A tyrosine on a β-strand of prophage Lp1 protein 19, from Lactobacillaceae, offers a binder two kinds of grip: a backbone to pair with and an aromatic ring to lean against. Here this protein is the target of a 76-residue minibinder. All structures and binding effects below are model predictions, and experiments might show otherwise.

Target sequence: MKQGYFVDLKTTADIYKGYWNEESREREPFVYAYNYQLQMAVYQELIKQQFGVMCKPYIVAVSKQDPPDKQAIDLPEYRLTNAMNQILDSQQHIQDVIKGEADPIQCGHCAYCRSTKKLESVVSADDLLID

Starting binder: GPNLIIFIPRDLSAKEYKARAQALIALIKKEMSGENARKIIEGLEKIVNSDMSSKEILEALDELEKQGLIMLIYKN

Predicted structure:
């Protein structure tokens, strides 16, 4: 086995719908609008830690349209790298606060703290089917 | 170690599982090769082409996992 893969199955209203991003002032696909690059980076790291395999992530999206649209989606490597660096920077800051090396007030509600708590609680229901 | 790990929700309809199986087949044909890839595709094609309930589809996926071909991680 030369390359590992993992696939996360997502449901979305419309795969090709654009979402406005207020910070970038651009439209972006659902993948980035929902920060799934962060989830993919976390899953990739967890799989590496548990199984010792660096797996390429894919999203398989199915729309809520009738008939359903479907698409296999990969992410550019820099999106995963940036997401992982963002997570690691925030994780290091949390450890520094615990050790008393950084001021907790300055950490506040950093982007990592807000983004990572959703990953720990498992993203599921509002992206899933209503039957 | 497993070649393919699939994070999959429970309680989808058969139609929804089949749509995902079709996309998985296309992905595997593009990215993987060898006997294990062929066996995974064969199992997924059976799911797509058969009149299976959602329960039967999950059982077929579990069988692929028992054969060591995939790993299933069920979400929520």
């Amino acid at each position: 086995m030369k390359q590992g893969y993992f696939v996360d199955l997502k449901t979305t209203a419309d795969i090709y719908k654009g979402y406005w991003n207020e910070e970038s002032r651009e439209r972006e696909p659902f993948v980035y609008a929902y920060n799934y690059q962060l989830q993919m980076a976390v899953y990739q790291e967890l799989i590496k830690q548990q199984f010792g395999v660096m797996c390429k992530p894919y999203i398989v999206a199915v729309s809520k349209q009738d008939p359903p649209d479907k698409q296999a989606i990969d992410l550019p490597e820099y999106r995963l790298t940036n997401a992982m660096n963002q997570i690691l920077d925030s994780q290091q800051h949390i450890q520094d606060v615990i050790k008393g090396e950084a001021d907790p007030i300055q950490c506040g509600h950093c982007a990592y703290c807000r983004s990572t708590k959703k990953l720990e609680s498992v993203v599921s229901a509002d992206d899933l089917l209503i039957d | 170690g497993p070649n393919l790990i699939i994070f999959i929700p429970r309680d989808l309809s058969a139609k929804e599982y089949k749509a995902r199986a079709q996309a998985l087949i296309a992905l595997i044909k593009k990215e993987m090769s060898g006997e294990n890839a062929r066996k995974i595709i064969e199992g997924l094609e059976k799911i797509v082409n058969s009149d299976m309930s959602s329960k039967e589809i999950l059982e077929a996926l579990d069988e692929l996992e028992k054969q060591g071909l995939i790993m299933l991680i069920y979400k929520n």

That tyrosine is target Tyr5. The binder's first strand forms backbone hydrogen bonds with it and with target Val7 and Leu9, while its first helix lies across target Tyr58, Val60 and Val62. Each mutant is compared with the parent sequence, meaning the best design so far.

## Mutant 1: positions 16, 19 and 75

With Glu16→Leu, Ala19→Leu and Lys75→Leu, predicted affinity stays about the same. Leu19 reaches beyond target Val62 to Pro68 and Lys70, whereas Leu16 only grazes Val62. Leu75 gives up lysine's salt bridge to target Asp8 and its hydrogen bond to the backbone of target Leu9. New packing may offset lost polar contacts, and the parent sequence stays.

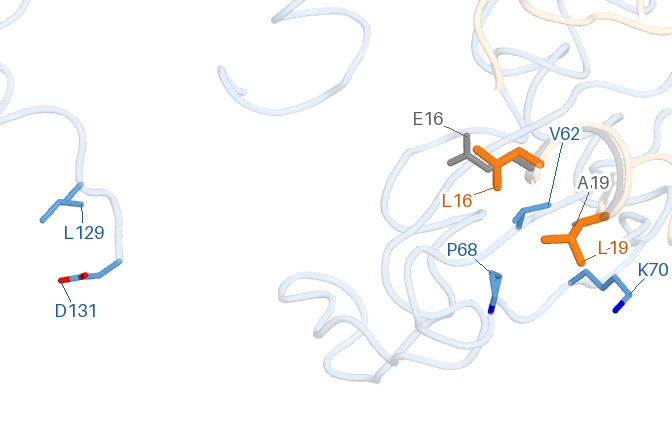
Ala19→Leu and Glu16→Leu near target Val62, Pro68 and Lys70, with old side chains gray, new ones orange and target residues blue. Throughout, dashed lines are the polar contacts of just the one model drawn; a bond that most other predictions lack is treated as absent in the text.

## Mutant 2: positions 6 and 7

The mutant carrying Ile6→Pro and Phe7→Glu scores below the parent sequence and has no reliably modelled binding position. Ile6 hardly meets the target, but Phe7 nestles among target Phe6, Asp8, Tyr43 and Ile47 while its backbone pairs with the target strand. Glutamate brings charge to this largely hydrophobic patch, and proline tends to disrupt strands, so either could be responsible.

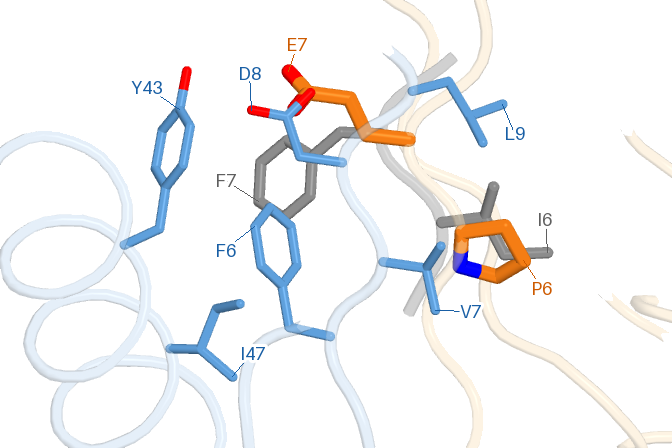
Phe7→Glu and Ile6→Pro with target Phe6, Val7, Tyr43 and Ile47.

## Mutant 3: position 27

Leu27→Ile leaves predicted affinity essentially unchanged. In the first helix, leucine rests against target Tyr58, and isoleucine also reaches Val7 and Ala72. Nearby, binder Glu31 and Lys30 gain salt bridges, but Lys30 approaches the like-charged target Lys56, and binder Ala19 leaves target Val62. The change is not kept.

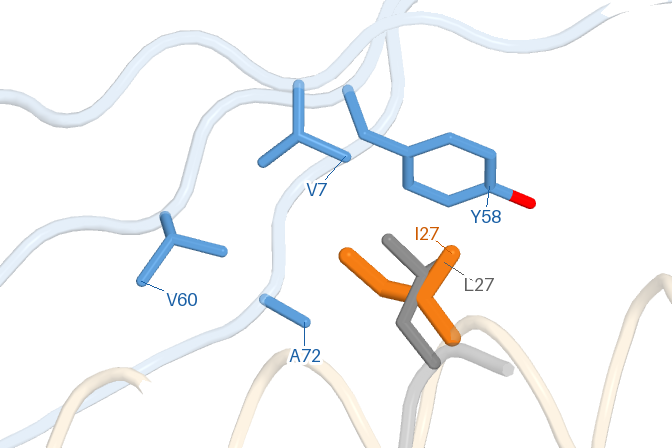
Leu27→Ile among target Val7, Tyr58, Val60 and Ala72.

## Mutant 4: positions 6, 22 and 27

Together, Ile6→Leu, Gln22→Met and Leu27→Ile score about level with the parent sequence. Leu6 sits more firmly on target Val7, Met22 meets target Lys70 as glutamine does, and Ile27 again broadens its contacts. However, binder Phe7 and Arg20 lose hydrogen bonds to the target backbone, which may cancel any gain. None of these changes is retained.

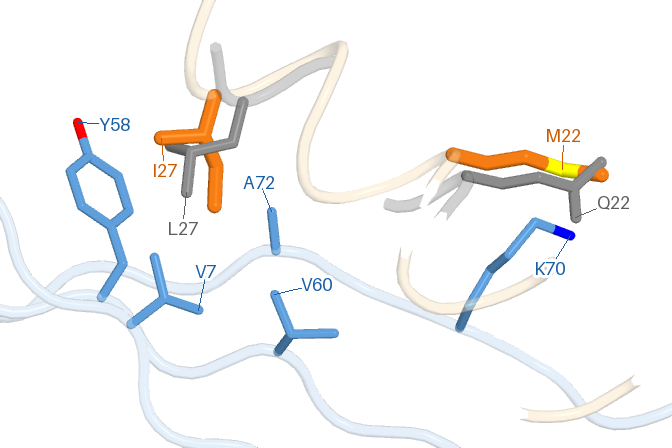
Leu27→Ile and Gln22→Met with target Val7, Tyr58, Lys70 and Ala72.

## Mutant 5: positions 8 and 16

Predicted affinity holds steady after Ile8→Leu and Glu16→Asp, so the parent sequence stands. At strand position 8, either isomer supplies a hydrophobic partner for target Leu9. Neither acid at helix position 16 makes a lasting contact.

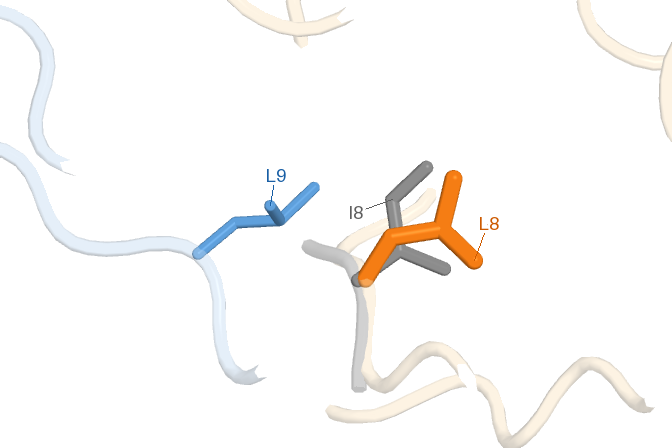
Ile8→Leu beside target Leu9.

## Mutant 6: position 10

Arg10→Gly makes no appreciable difference to predicted affinity and is set aside. Neither residue at this loop position engages the target consistently, which probably explains why a whole charged side chain is dispensable.

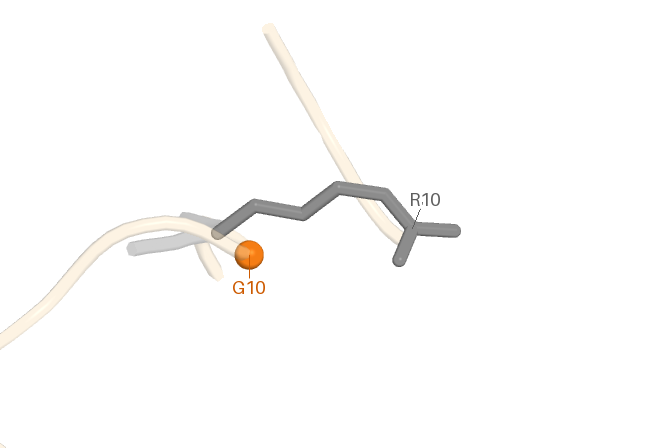
Arg10→Gly, with no target residue near enough to draw.

## Mutant 7: position 27

With Leu27→Asp, predicted affinity falls. Leucine lies against the ring of target Tyr58, whereas the aspartate mutant cannot be placed with confidence. Since isoleucine is tolerated here, the likely problem is the cost of pulling a carboxylate out of water and onto a nonpolar surface.

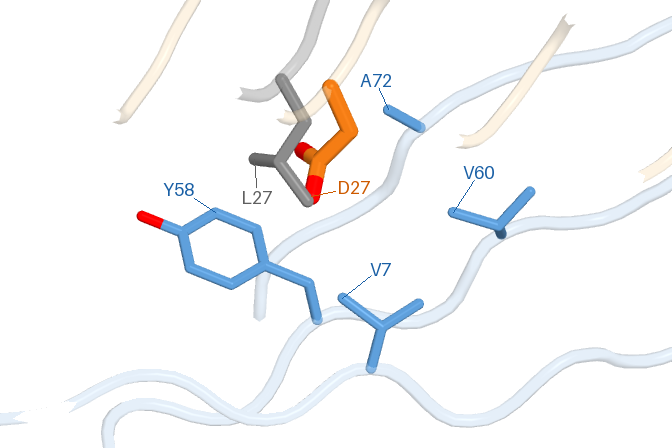
Leu27→Asp with target Val7, Tyr58, Val60 and Ala72.

## Mutant 8: positions 3, 21 and 62

The combination of Asn3→Gly, Ala21→Leu and Asp62→Glu scores above the parent sequence. Gly3, just before the first strand, preserves the backbone hydrogen bond to target Tyr5. Binder positions 21 and 62, in the first and third helices, make no persistent target contact before or after. Elsewhere, binder Ala23 and Leu27 gain packing while Pro9 and Arg20 lose contacts. These shifts do not clearly explain the gain, and all three changes are carried forward.

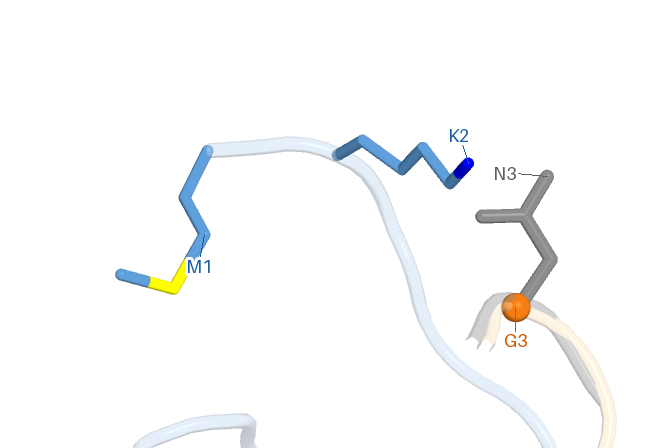
Asn3→Gly near target Met1 and Lys2.

## Mutant 9: positions 6 and 31

When Ile6→Met accompanies Glu31→Gln, predicted affinity falls sharply, and no dependable complex emerges. In the parent sequence, Ile6 touches target Leu9, while Glu31, at the end of the first helix, lies against target Tyr58 and hydrogen-bonds to it. Glutamine has a similar shape but is a weaker, uncharged acceptor. That may matter, although the effect of methionine cannot be separated.

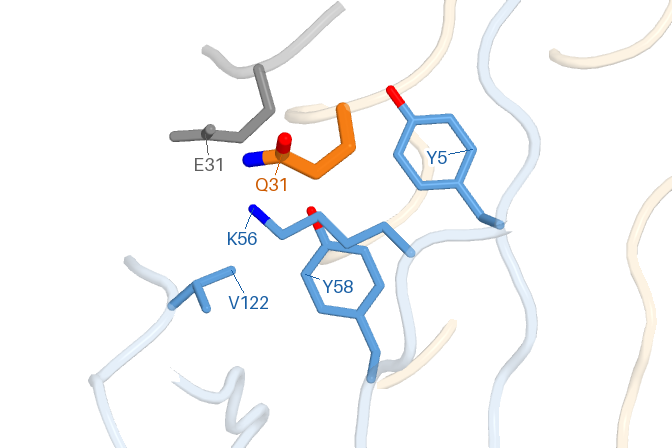
Glu31→Gln with target Tyr5, Lys56 and Tyr58.

## Mutant 10: positions 15 and 22

With Lys15→Arg and Gln22→Glu, predicted affinity rises. In the parent sequence, Lys15 has no stable target partner and Gln22 only brushes target Lys70. Now Arg15 forms a salt bridge with target Asp66, and Glu22 forms another with Lys70. The helix appears to match the target's charges better, though neither change is tested alone. Both enter the parent sequence.

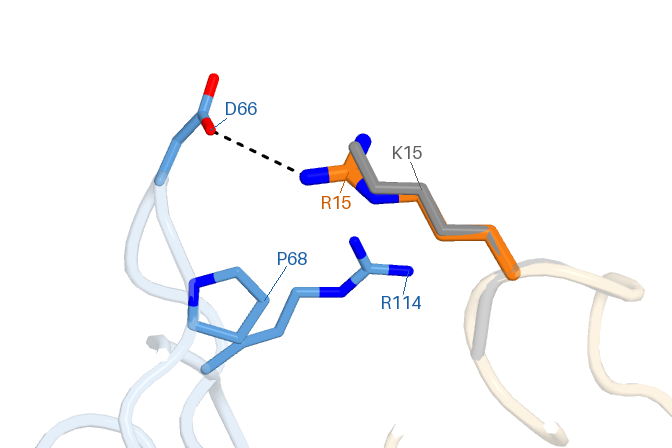
Lys15→Arg near target Asp66 and Pro68, with the old binder overlaid on the new pose.

## Mutant 11: positions 15 and 24

Arg15→Lys with Leu24→Tyr scores far below the parent sequence and leaves the binding geometry uncertain. The changes replace the arginine paired with target Asp66 and the leucine resting on target Val7. Because earlier designs accommodate Lys15, suspicion falls mainly on tyrosine, which may be too bulky for the space between helix and sheet.

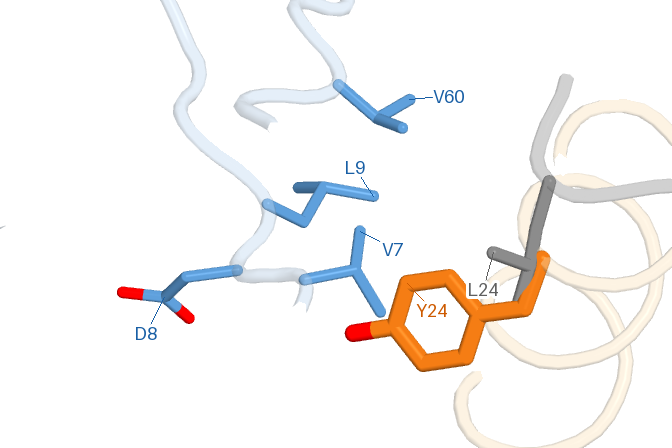
Leu24→Tyr with target Val7, Leu9 and Val60.

## Mutant 12: positions 2, 16 and 27

After Pro2→Ala, Glu16→Asp and Leu27→Phe, predicted affinity falls. Ala2 loses proline's contact with target Phe51, and position 16 remains unengaged. Phe27 keeps leucine's partners and adds target Val60, yet the salt bridges from binder Arg15 and Glu22 disappear. The larger ring may displace the helix, but the three changes cannot be disentangled.

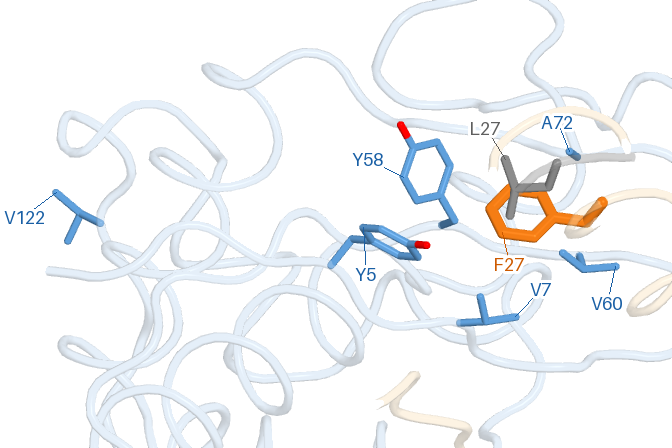
Leu27→Phe among target Val7, Tyr58, Val60 and Ala72.

## Mutant 13: position 31

Glu31→Thr scores far below the parent sequence. Threonine still touches target Tyr58 but no longer hydrogen-bonds to it, and binder Leu27 loses contact with target Val7. This single change suggests that touching the ring is not enough, and that glutamate's reach and carboxylate matter.

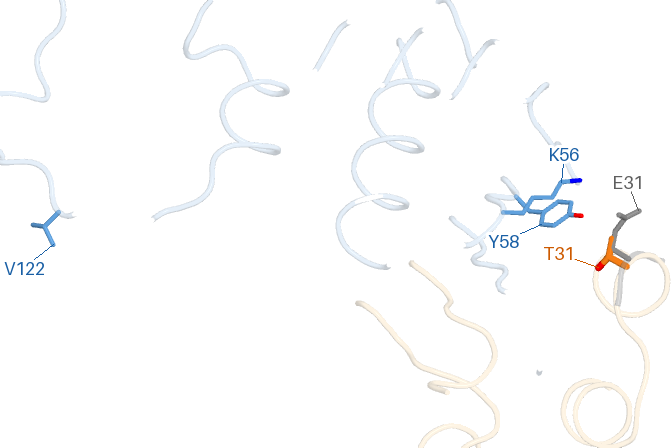
Glu31→Thr beside target Lys56 and Tyr58.

## Mutant 14: position 71

Met71→Gln causes predicted affinity to fall. Both side chains extend from the binder's second strand to target Phe51, but a polar amide is probably a poorer partner for that ring than methionine's thioether. Binder Arg15 also loses its salt bridge to target Asp66, and new contacts elsewhere evidently fail to compensate.

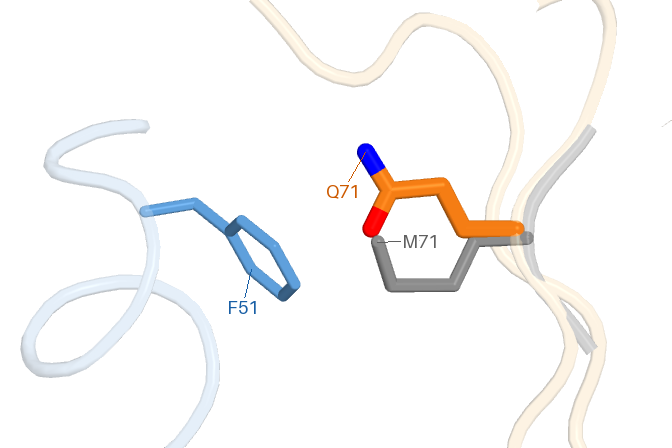
Met71→Gln beside target Phe51.

## Mutant 15: position 31

With Glu31→Tyr, predicted affinity falls steeply, and the binder has no trustworthy placement. Tyrosine can form hydrogen bonds, but its bulky, neutral ring presumably cannot reproduce glutamate's interaction with target Tyr58. The glutamine and threonine mutants fit the same preference for a carboxylate.

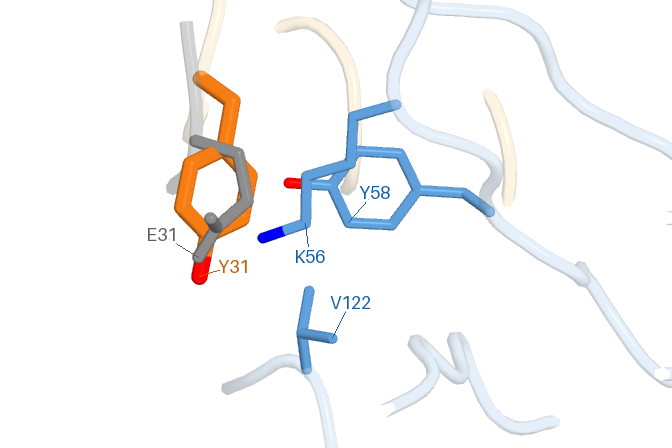
Glu31→Tyr beside target Lys56 and Tyr58.

## Mutant 16: position 20

Arg20→Phe scores far above the parent sequence. Arginine stretches from the first helix across target Leu9 and Val62 to hydrogen-bond with Thr11. Phenylalanine instead settles among target Val7, Leu9 and Val60. Covering these aliphatic side chains with a nonpolar ring is apparently worth much more than the lost hydrogen bond. Binder Gly3 also regains its backbone bond to target Tyr5. Phe20 joins the parent sequence.

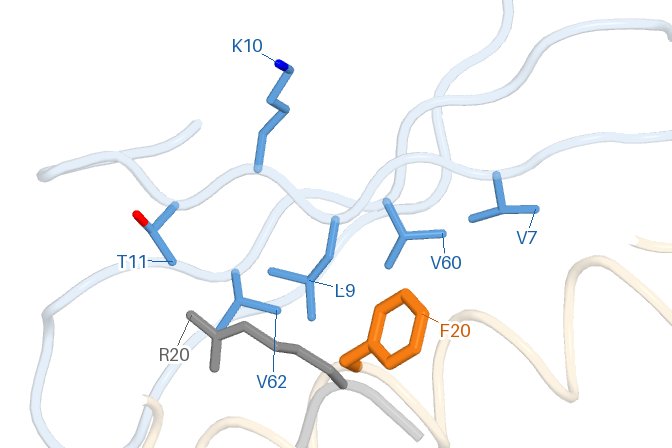
Arg20→Phe with target Val7, Leu9, Thr11, Val60 and Val62.

## Mutant 17: positions 6, 23 and 71

Combining Ile6→Glu, Ala23→Tyr and Met71→Arg produces a large fall in predicted affinity. Glu6, like isoleucine, only skims target Val7. Tyr23 extends past target Lys70 to Gln71 and Ala72, and Arg71 replaces methionine with a charged side chain against target Phe51. Binder Gly3 and Ile5 lose their backbone bonds to target Tyr5, suggesting that the strand pairing frays, though no single change can be blamed.

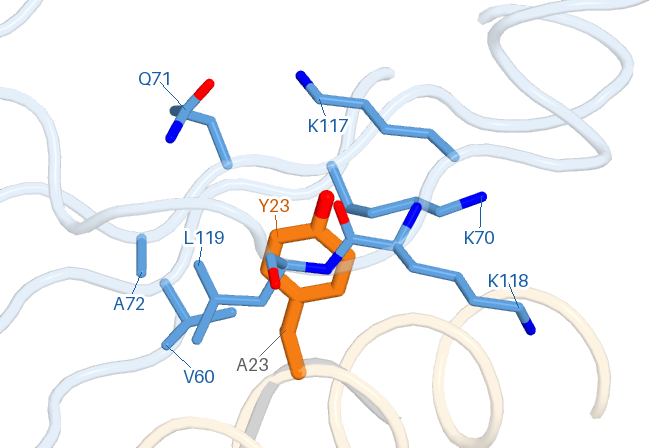
Ala23→Tyr near target Lys70, Gln71 and Ala72, with the old binder overlaid on the new pose.

## Mutant 18: positions 6 and 16

Ile6→Val with Glu16→Tyr scores on a par with the parent sequence and is not adopted. Position 6 remains marginal to target Val7. In this parent sequence, Glu16 contacts target Val62 and Pro68 and forms a salt bridge with Lys64. Tyrosine lies against the same residues, apparently exchanging charge pairing for packing of similar value.

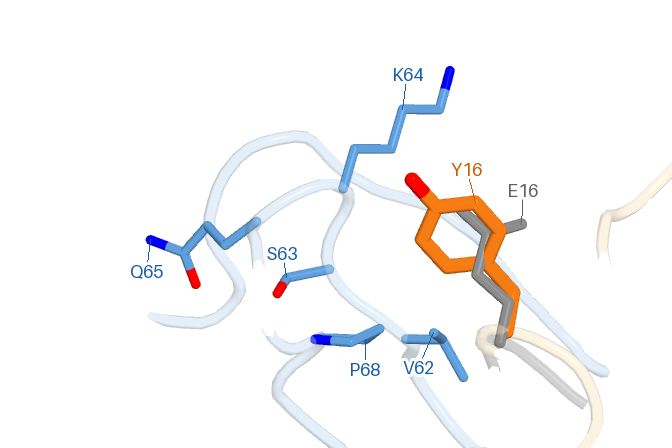
Glu16→Tyr with target Val62, Lys64 and Pro68.

## What the target favors

The best design is mutant 16, which scores far above the starting binder. It carries Asn3→Gly, Lys15→Arg, Arg20→Phe, Ala21→Leu, Gln22→Glu and Asp62→Glu.

Final binder: GPGLIIFIPRDLSAREYKAFLEALIALIKKEMSGENARKIIEGLEKIVNSDMSSKEILEALEELEKQGLIMLIYKN

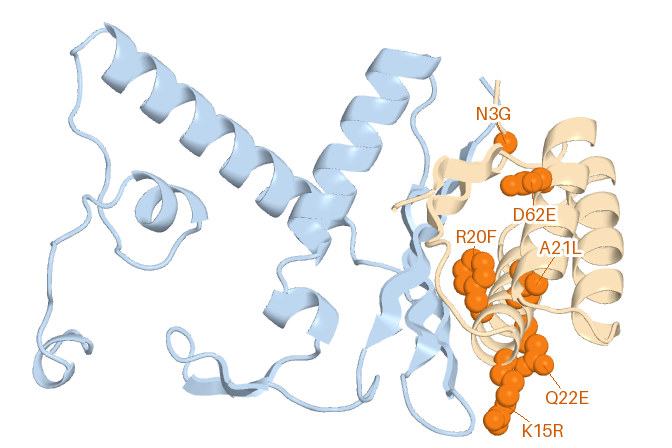
The final complex, with the target pale blue, the binder pale orange and side chains that differ from the start as orange spheres.

The predictions favor a binder whose backbone at positions 3, 5 and 7 pairs with the target strand from Tyr5 to Leu9. Binder Ile5, Phe7 and Met71 supply nonpolar cover for target Phe6, Tyr43, Ile47 and Phe51. On the helix, the favored face has an aromatic ring at 20 over target Val7, Leu9 and Val60, leucine at 24, and leucine or isoleucine at 27.

Around this core, the predictions favor matched charges. Glutamate at 31 is the clearest case, bonding to target Tyr58 and, in the final complex, Lys56. Binder Arg15 and Glu22 help as a pair, opposite target Asp66 and Lys70, while binder positions 10 and 16 appear permissive.

The predictions argue against replacing binder Glu31, or placing aspartate at 27 or glutamine at 71. More tentatively, because these changes occur only in combinations, they disfavor proline or acidic residues in the pairing strand and large rings at 23, 24 and 27.